User: The target is a bacterial DUF2922 domain-containing protein: MADSQTTVLRLVFGTDTPGKTYAMEFNSPKPDLTDALIRPVMQQFIDGQLVSGTNGMLTSIESAGIITRQVTEVIS

The starting antibody Fv, numbered sequentially along each chain, is: VH: QITLKESGPTLVKPTQTLTLTCTFSGFSSYAELVTDSWIRQPPGKALEWLALIIGKKYTTNNPSLKSRLTVTKDTSKNQVVLTMTNMDPVDTATYYCARGEVLEGFEYWGQGTLVTVSS VL: DIQMTQSPSSLSTSVGDRVTITCRASQGISKWLAWYQQKPGKAPKLLIYEASKLQSGVASRFSGSGSGTDFTFTISSLQPEDVATYFCQQRLSLPLTFGQGTKLEIK

Structure prediction before any mutation:
Amino acid sequence: MADSQTTVLRLVFGTDTPGKTYAMEFNSPKPDLTDALIRPVMQQFIDGQLVSGTNGMLTSIESAGIITRQVTEVIS
Amino acid sequence: QITLKESGPTLVKPTQTLTLTCTFSGFSSYAELVTDSWIRQPPGKALEWLALIIGKKYTTNNPSLKSRLTVTKDTSKNQVVLTMTNMDPVDTATYYCARGEVLEGFEYWGQGTLVTVSS
Amino acid sequence: DIQMTQSPSSLSTSVGDRVTITCRASQGISKWLAWYQQKPGKAPKLLIYEASKLQSGVASRFSGSGSGTDFTFTISSLQPEDVATYFCQQRLSLPLTFGQGTKLEIK
Repeated sequence: MADSQTTVLRLVFGTDTPGKTYAMEFNSPKPDLTDALIRPVMQQFIDGQLVSGTNGMLTSIESAGIITRQVTEVIS
Repeated sequence: QITLKESGPTLVKPTQTLTLTCTFSGFSSYAELVTDSWIRQPPGKALEWLALIIGKKYTTNNPSLKSRLTVTKDTSKNQVVLTMTNMDPVDTATYYCARGEVLEGFEYWGQGTLVTVSS
Repeated sequence: DIQMTQSPSSLSTSVGDRVTITCRASQGISKWLAWYQQKPGKAPKLLIYEASKLQSGVASRFSGSGSGTDFTFTISSLQPEDVATYFCQQRLSLPLTFGQGTKLEIK
């Protein structure tokens, strides 16, 4: 029986659809991501049309976070 | 030390569906923000981007071919698959798969596979 | 779609010469431009990304410059192994588009 931990990079953008955001998630992010590394990538998504979704065009950077989910196994 | 290899038929008849598989080797367990793409080159002509997938699921097709293309990725098999319907002789080209980070160009390419469409 | 126009379409010059190839985008692409080298029967090789950044393992005689719509690729001193076709590619927006290519030969 083993504990488990998963890590996901979640990027959140504002959109030109009122009240709507758009999120992208990427598994297994590098452990050393920084603002300097990730912000230009998010800006390129905004500046270009590399990704589109149902909420319209991306307009702003809202957040970039690491989401860690840990399962601590309580049975053996 | 990522390597890519295209596999699939090299000869198809008009109207048939082409399925090409790109198999990856040597990739890092850290797979964030990579772009996998299909790109073709007709003999003696410019490269044409067909489709991409960012990460595991963010896909987009070239609008000029949109209804004909499907790209999927199976991370358990280390594969990206292109399906292209209703093939025509004008689709004869070398088909490449490629990978790069979003900000960068395509650093890694397969060797390419020539697909000939003729009756 | 963003069209990429390269100039010249072909170029023949001597070993040791400086080579300049230009690429013009039909609309602004900031710095989101890559340069590739392609030899006959081979896949393209990435040389330059973000208009001016040299890819790891690429010889320092290769360089790129420009921003917006006008970009330049330079080989400071042509070597025999540089005979190839060179392509630019914009990476700002989809569809990703390539220049028509510049065929470089040694005379």

All structures and effects on binding discussed here come from computational prediction, not measurement.

What does light-chain W32Y do?

Expert: It is predicted to boost binding. Tyrosine keeps tryptophan's contact with target Q44 and adds a hydrogen bond to target D47, which may explain the gain. This variant becomes the template.

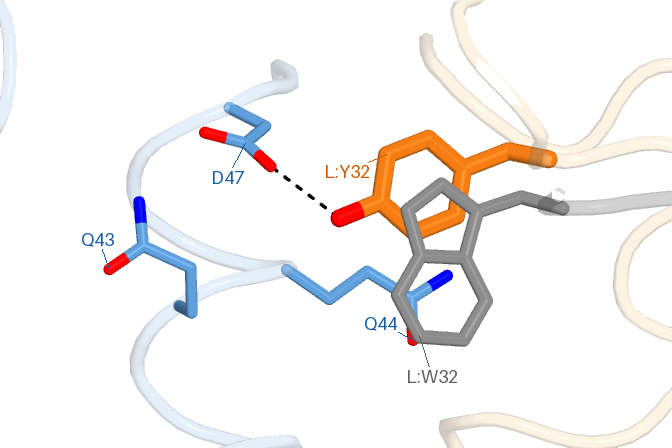
Light-chain W32Y (old side chain gray, new orange) with target Q43, Q44 and D47 in blue. Each close-up shows one of several predicted models, with close polar atoms joined by dashes; the description keeps to bonds found in a majority of the models.

User: And heavy-chain Y58F?

Expert: Predicted binding is weaker, so tyrosine stays. It lies against target M24 and F26 and hydrogen-bonds to the target E25 backbone, whereas phenylalanine meets target V51 instead. The hydroxyl probably helps position the ring.

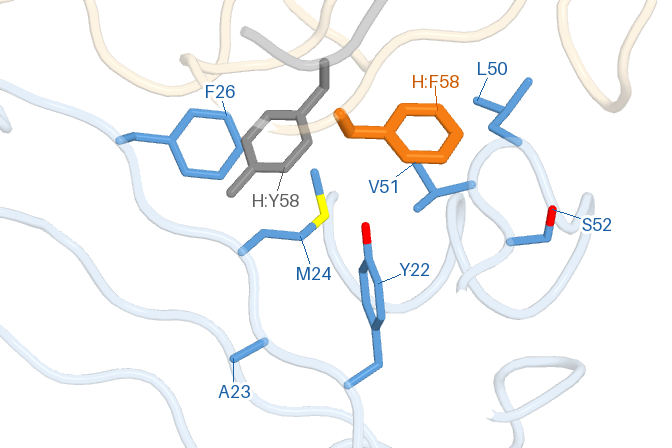
Heavy-chain Y58F with target M24, F26 and V51.

User: What about heavy-chain A31D and E32Q with light-chain S93E?

Expert: The combination is predicted to be tolerated, without benefit, and is not kept. Heavy-chain D31 hydrogen-bonds to the target N27 backbone, and Q32 reaches beyond target F26 to L9, P29, K30 and L33. Light-chain position 93 still touches target Q49. The added contacts do not explain the flat outcome.

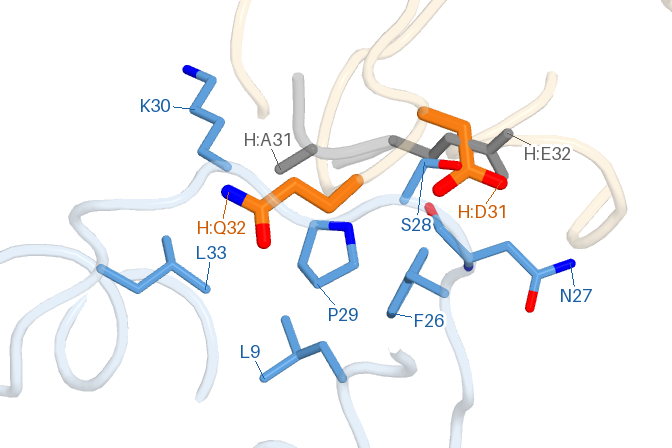
Heavy-chain E32Q and A31D with target L9, F26, N27 and K30.

User: And heavy-chain A31D alone?

Expert: Predicted binding is essentially unchanged, and the template stands. Alanine only grazes target S28, and aspartate finds no lasting partner, suggesting a peripheral position.

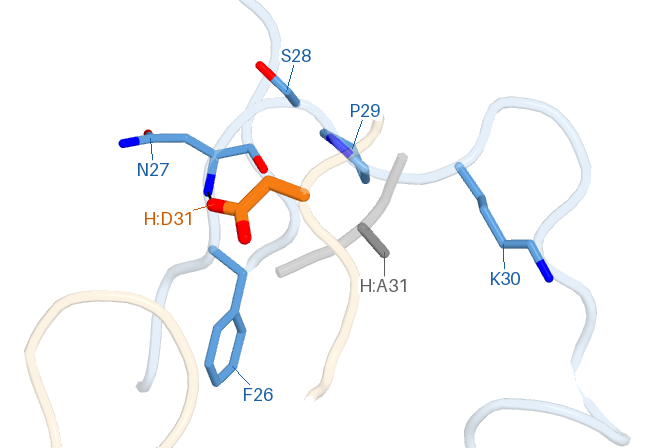
Heavy-chain A31D with target F26 through K30.

User: How do heavy-chain S29G, E32R and K57S fare?

Expert: They are predicted to diminish binding and are dropped. Heavy-chain positions 29 and 57 have little contact to lose. Arginine at 32 leaves target F26 and approaches target K30, where like charges may repel. Heavy-chain Y58 also loses its hydrogen bond and its contact with target F26.

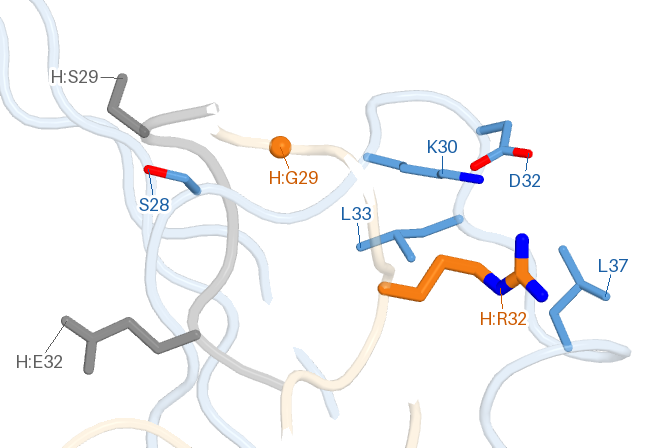
Heavy-chain E32R and S29G near target S28 and K30, with the old binder overlaid on the new pose.

User: What about heavy-chain I54L and G55W with light-chain L92Y?

Expert: This variant is predicted to be damaging, so the template stays. Heavy-chain position 54 keeps target F45 but loses F26, while the tryptophan covers a hydrophobic patch including both. Light-chain position 92 swaps a hydrogen bond to the target backbone at Q49 for one at D47. The contacts single out no cause.

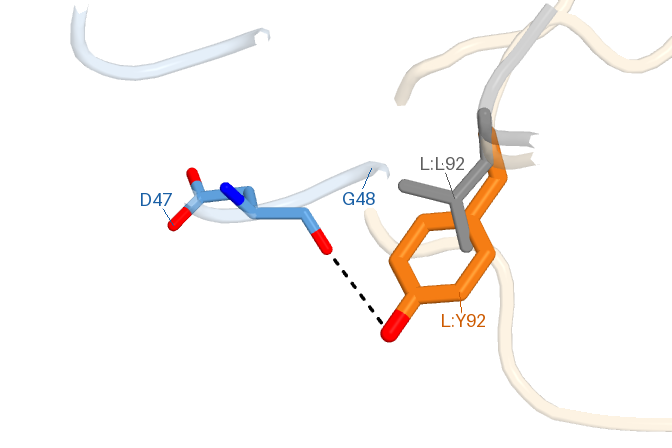
Light-chain L92Y with target D47 and G48.

User: And heavy-chain Y30D and L103T with light-chain S93V?

Expert: Predicted binding is stronger, and all three enter the template. Heavy-chain D30 gives up tyrosine's contact with target K30, while T103 retains target P40, V41 and Q44. Light-chain V93 touches target G48 as well as Q49, and heavy-chain E32 gains hydrogen bonds to target N27. A better-seated CDR-H1 loop may contribute, but no substitution can be credited alone.

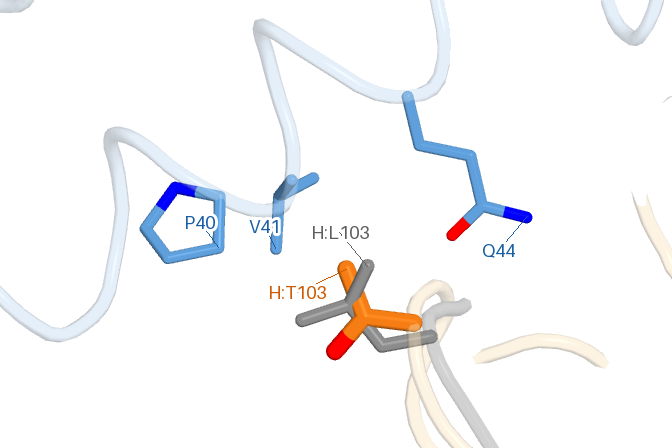
Heavy-chain L103T with target P40, V41 and Q44.

User: What does heavy-chain I54T do?

Expert: It is predicted to diminish binding sharply and is discarded. Both residues touch target F26 and F45, but the smaller, polar threonine probably suits these aromatic rings poorly. Light-chain hydrogen bonds to target D47 and Q49 also disappear.

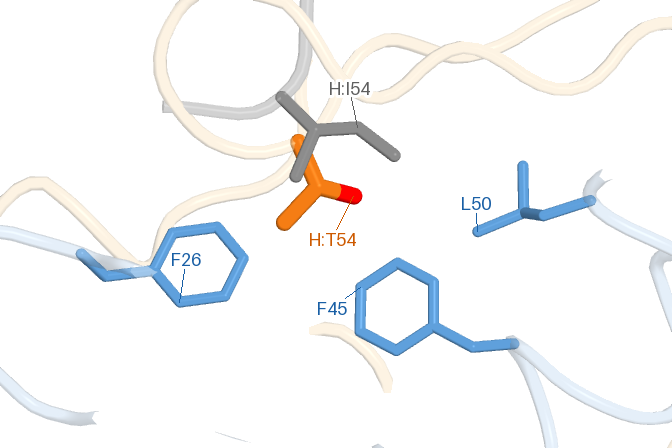
Heavy-chain I54T with target F26, F45 and L50.

User: How about heavy-chain T103L with light-chain V93S and L94Y?

Expert: The set is predicted to be advantageous and becomes the template. Two substitutions restore starting residues: heavy-chain L103 keeps the same contacts, and light-chain S93 makes almost none. In CDR-L3, Y94 retains leucine's contact with target L50, adds target G48 and hydrogen-bonds to target Q44. That reach plausibly helps, though it is not tested alone. Meanwhile, heavy-chain Y58 moves its hydrogen bond from target E25 to Y22, and light-chain Y32 lets go of target Q44 and D47.

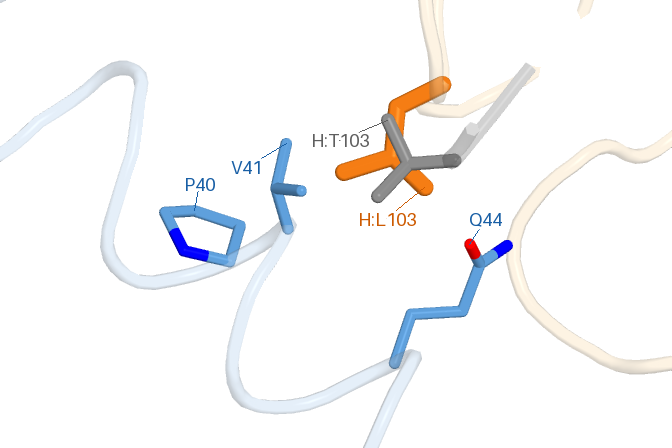
Heavy-chain T103L with target P40, V41 and Q44.

User: And heavy-chain A31D and Y58E with light-chain Y32W?

Expert: Predicted binding is much weaker, so none is kept. Heavy-chain E58 still hydrogen-bonds to target Y22 but loses target F26 and V51, and its charge probably suits this hydrophobic surface poorly. Heavy-chain D31 replaces E32 in bonding to the target N27 backbone, and light-chain W32 rests against target P40.

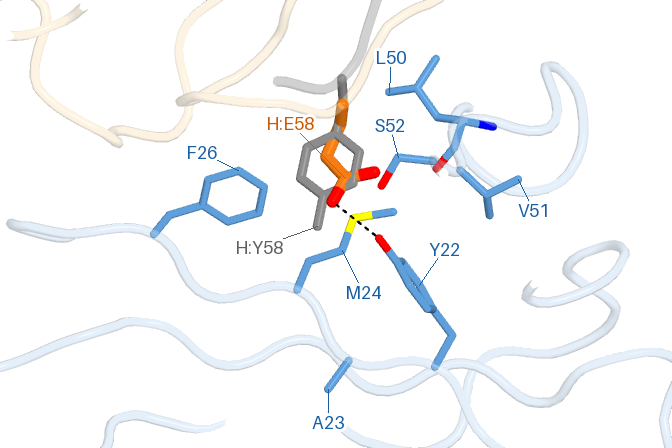
Heavy-chain Y58E with target Y22, M24, F26 and V51.

User: What happens with heavy-chain L33Y and E101W plus light-chain Y94E?

Expert: They are predicted to diminish binding, leaving the template as it is. The pose shifts, with heavy-chain Y33 leaving target F45 for the region around target P29, and the tryptophan finding no stable partner. Light-chain E94 loses target Q44 and G48, possibly part of the cost.

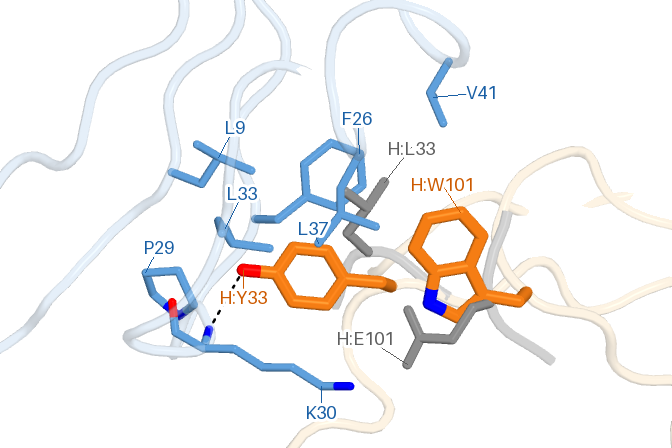
Heavy-chain L33Y and E101W with target L9, F26, P29 and K30.

User: And heavy-chain D30E?

Expert: It is predicted to be neutral, so aspartate stays. Both acids merely brush the target near S28, and the extra length seems to offer nothing.

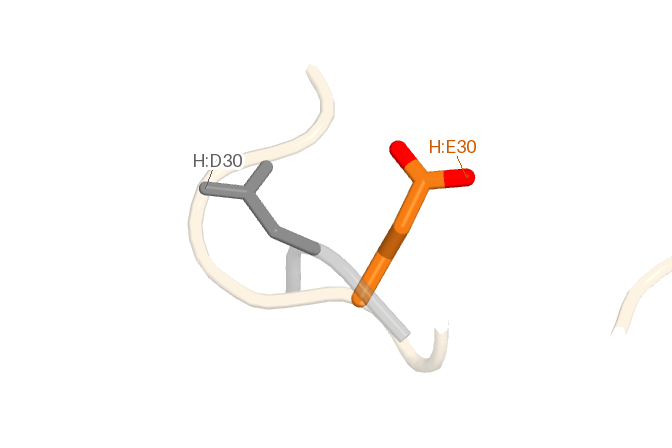
Heavy-chain D30E, with no target residue near enough to draw.

User: What about heavy-chain Y58R with light-chain R91L and Y94F?

Expert: Together they are predicted to be very damaging and are set aside. Heavy-chain R58 keeps the bond to target Y22 but loses target F26 and V51. Light-chain L91 preserves its backbone bond to target Q44, whereas F94, lacking a hydroxyl, touches that glutamine without bonding. Losing either tyrosine could matter.

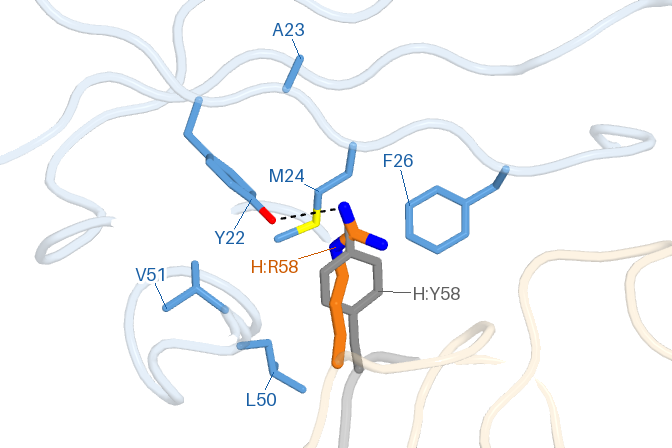
Heavy-chain Y58R with target Y22, M24, F26 and V51.

User: And heavy-chain Y58A?

Expert: Predicted binding is far weaker, and the template keeps tyrosine. Alanine touches only target Y22, with no hydrogen bond, and heavy-chain E32 slips from target F26 and N27 toward P29 and K30. This single substitution supports an anchoring role for the tyrosine.

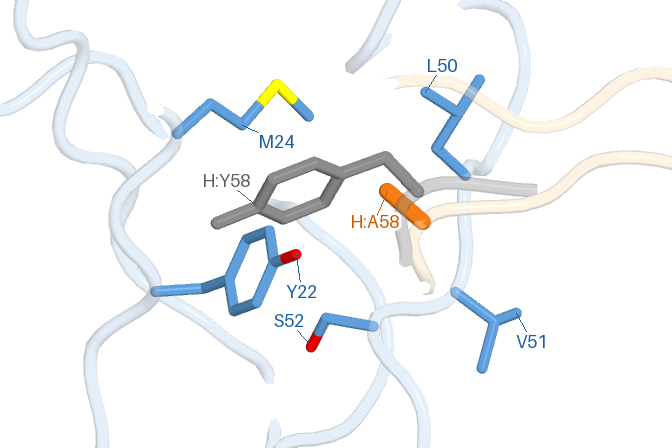
Heavy-chain Y58A near target Y22, M24 and V51, with the old binder overlaid on the new pose.

User: How do heavy-chain L33I and L103F with light-chain Y32D fare?

Expert: They are predicted to diminish binding greatly and are not adopted. Heavy-chain I33 loses target F45, and heavy-chain F103 trades target P40 and Q44 for target L33 and I38. Light-chain position 32 goes from marginal contact to none. The pose shifts, perhaps because the reshaped hydrophobic side chains fit less well.

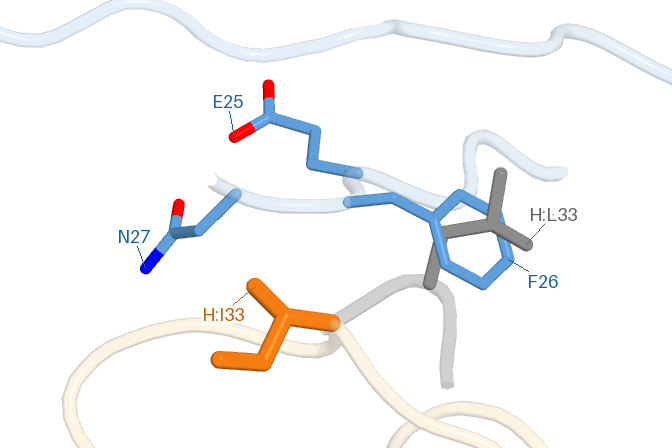
Heavy-chain L33I near target E25, F26 and N27, with the old binder overlaid on the new pose.

User: Which design is best overall?

Expert: The template carrying heavy-chain Y30D with light-chain W32Y and L94Y, whose predicted binding is far stronger than the starting design's: VH: QITLKESGPTLVKPTQTLTLTCTFSGFSSDAELVTDSWIRQPPGKALEWLALIIGKKYTTNNPSLKSRLTVTKDTSKNQVVLTMTNMDPVDTATYYCARGEVLEGFEYWGQGTLVTVSS VL: DIQMTQSPSSLSTSVGDRVTITCRASQGISKYLAWYQQKPGKAPKLLIYEASKLQSGVASRFSGSGSGTDFTFTISSLQPEDVATYFCQQRLSYPLTFGQGTKLEIK

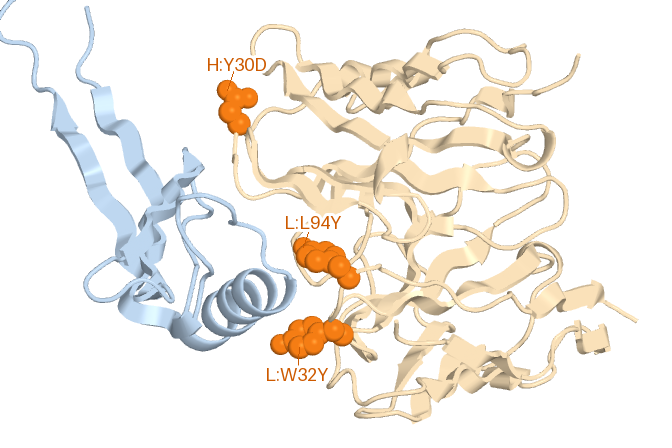
The final complex, with the target pale blue, the binder pale orange and the substituted side chains as orange spheres.

User: What does this target want from a binder?

Expert: The predictions favor a hydrophobic center bordered by hydrogen bonds. The clearest preferences are in heavy-chain CDR-H2: isoleucine at 54 against target F26 and F45, and tyrosine at 58, offering both ring and hydroxyl to the target strand around Y22 and M24. Aliphatic heavy-chain L33, V102 and L103 extend that center from target F26 onto the helix bearing P40, V41 and F45.

At the edges, heavy-chain E32 bonds to target N27, while light-chain Y94 and the backbones of light-chain R91 and L92 hold target Q44. Tyrosine is favored at light-chain 32 in the starting context, although its contacts later fade. Heavy-chain 30 and 31 accept acidic residues.

The predictions argue against replacing heavy-chain Y58 or putting a small polar residue at heavy-chain 54. Less certainly, since these come in combinations, they disfavor positive charge near target K30, bulky aromatics at heavy-chain 33, 55 or 103, and removing light-chain Y94.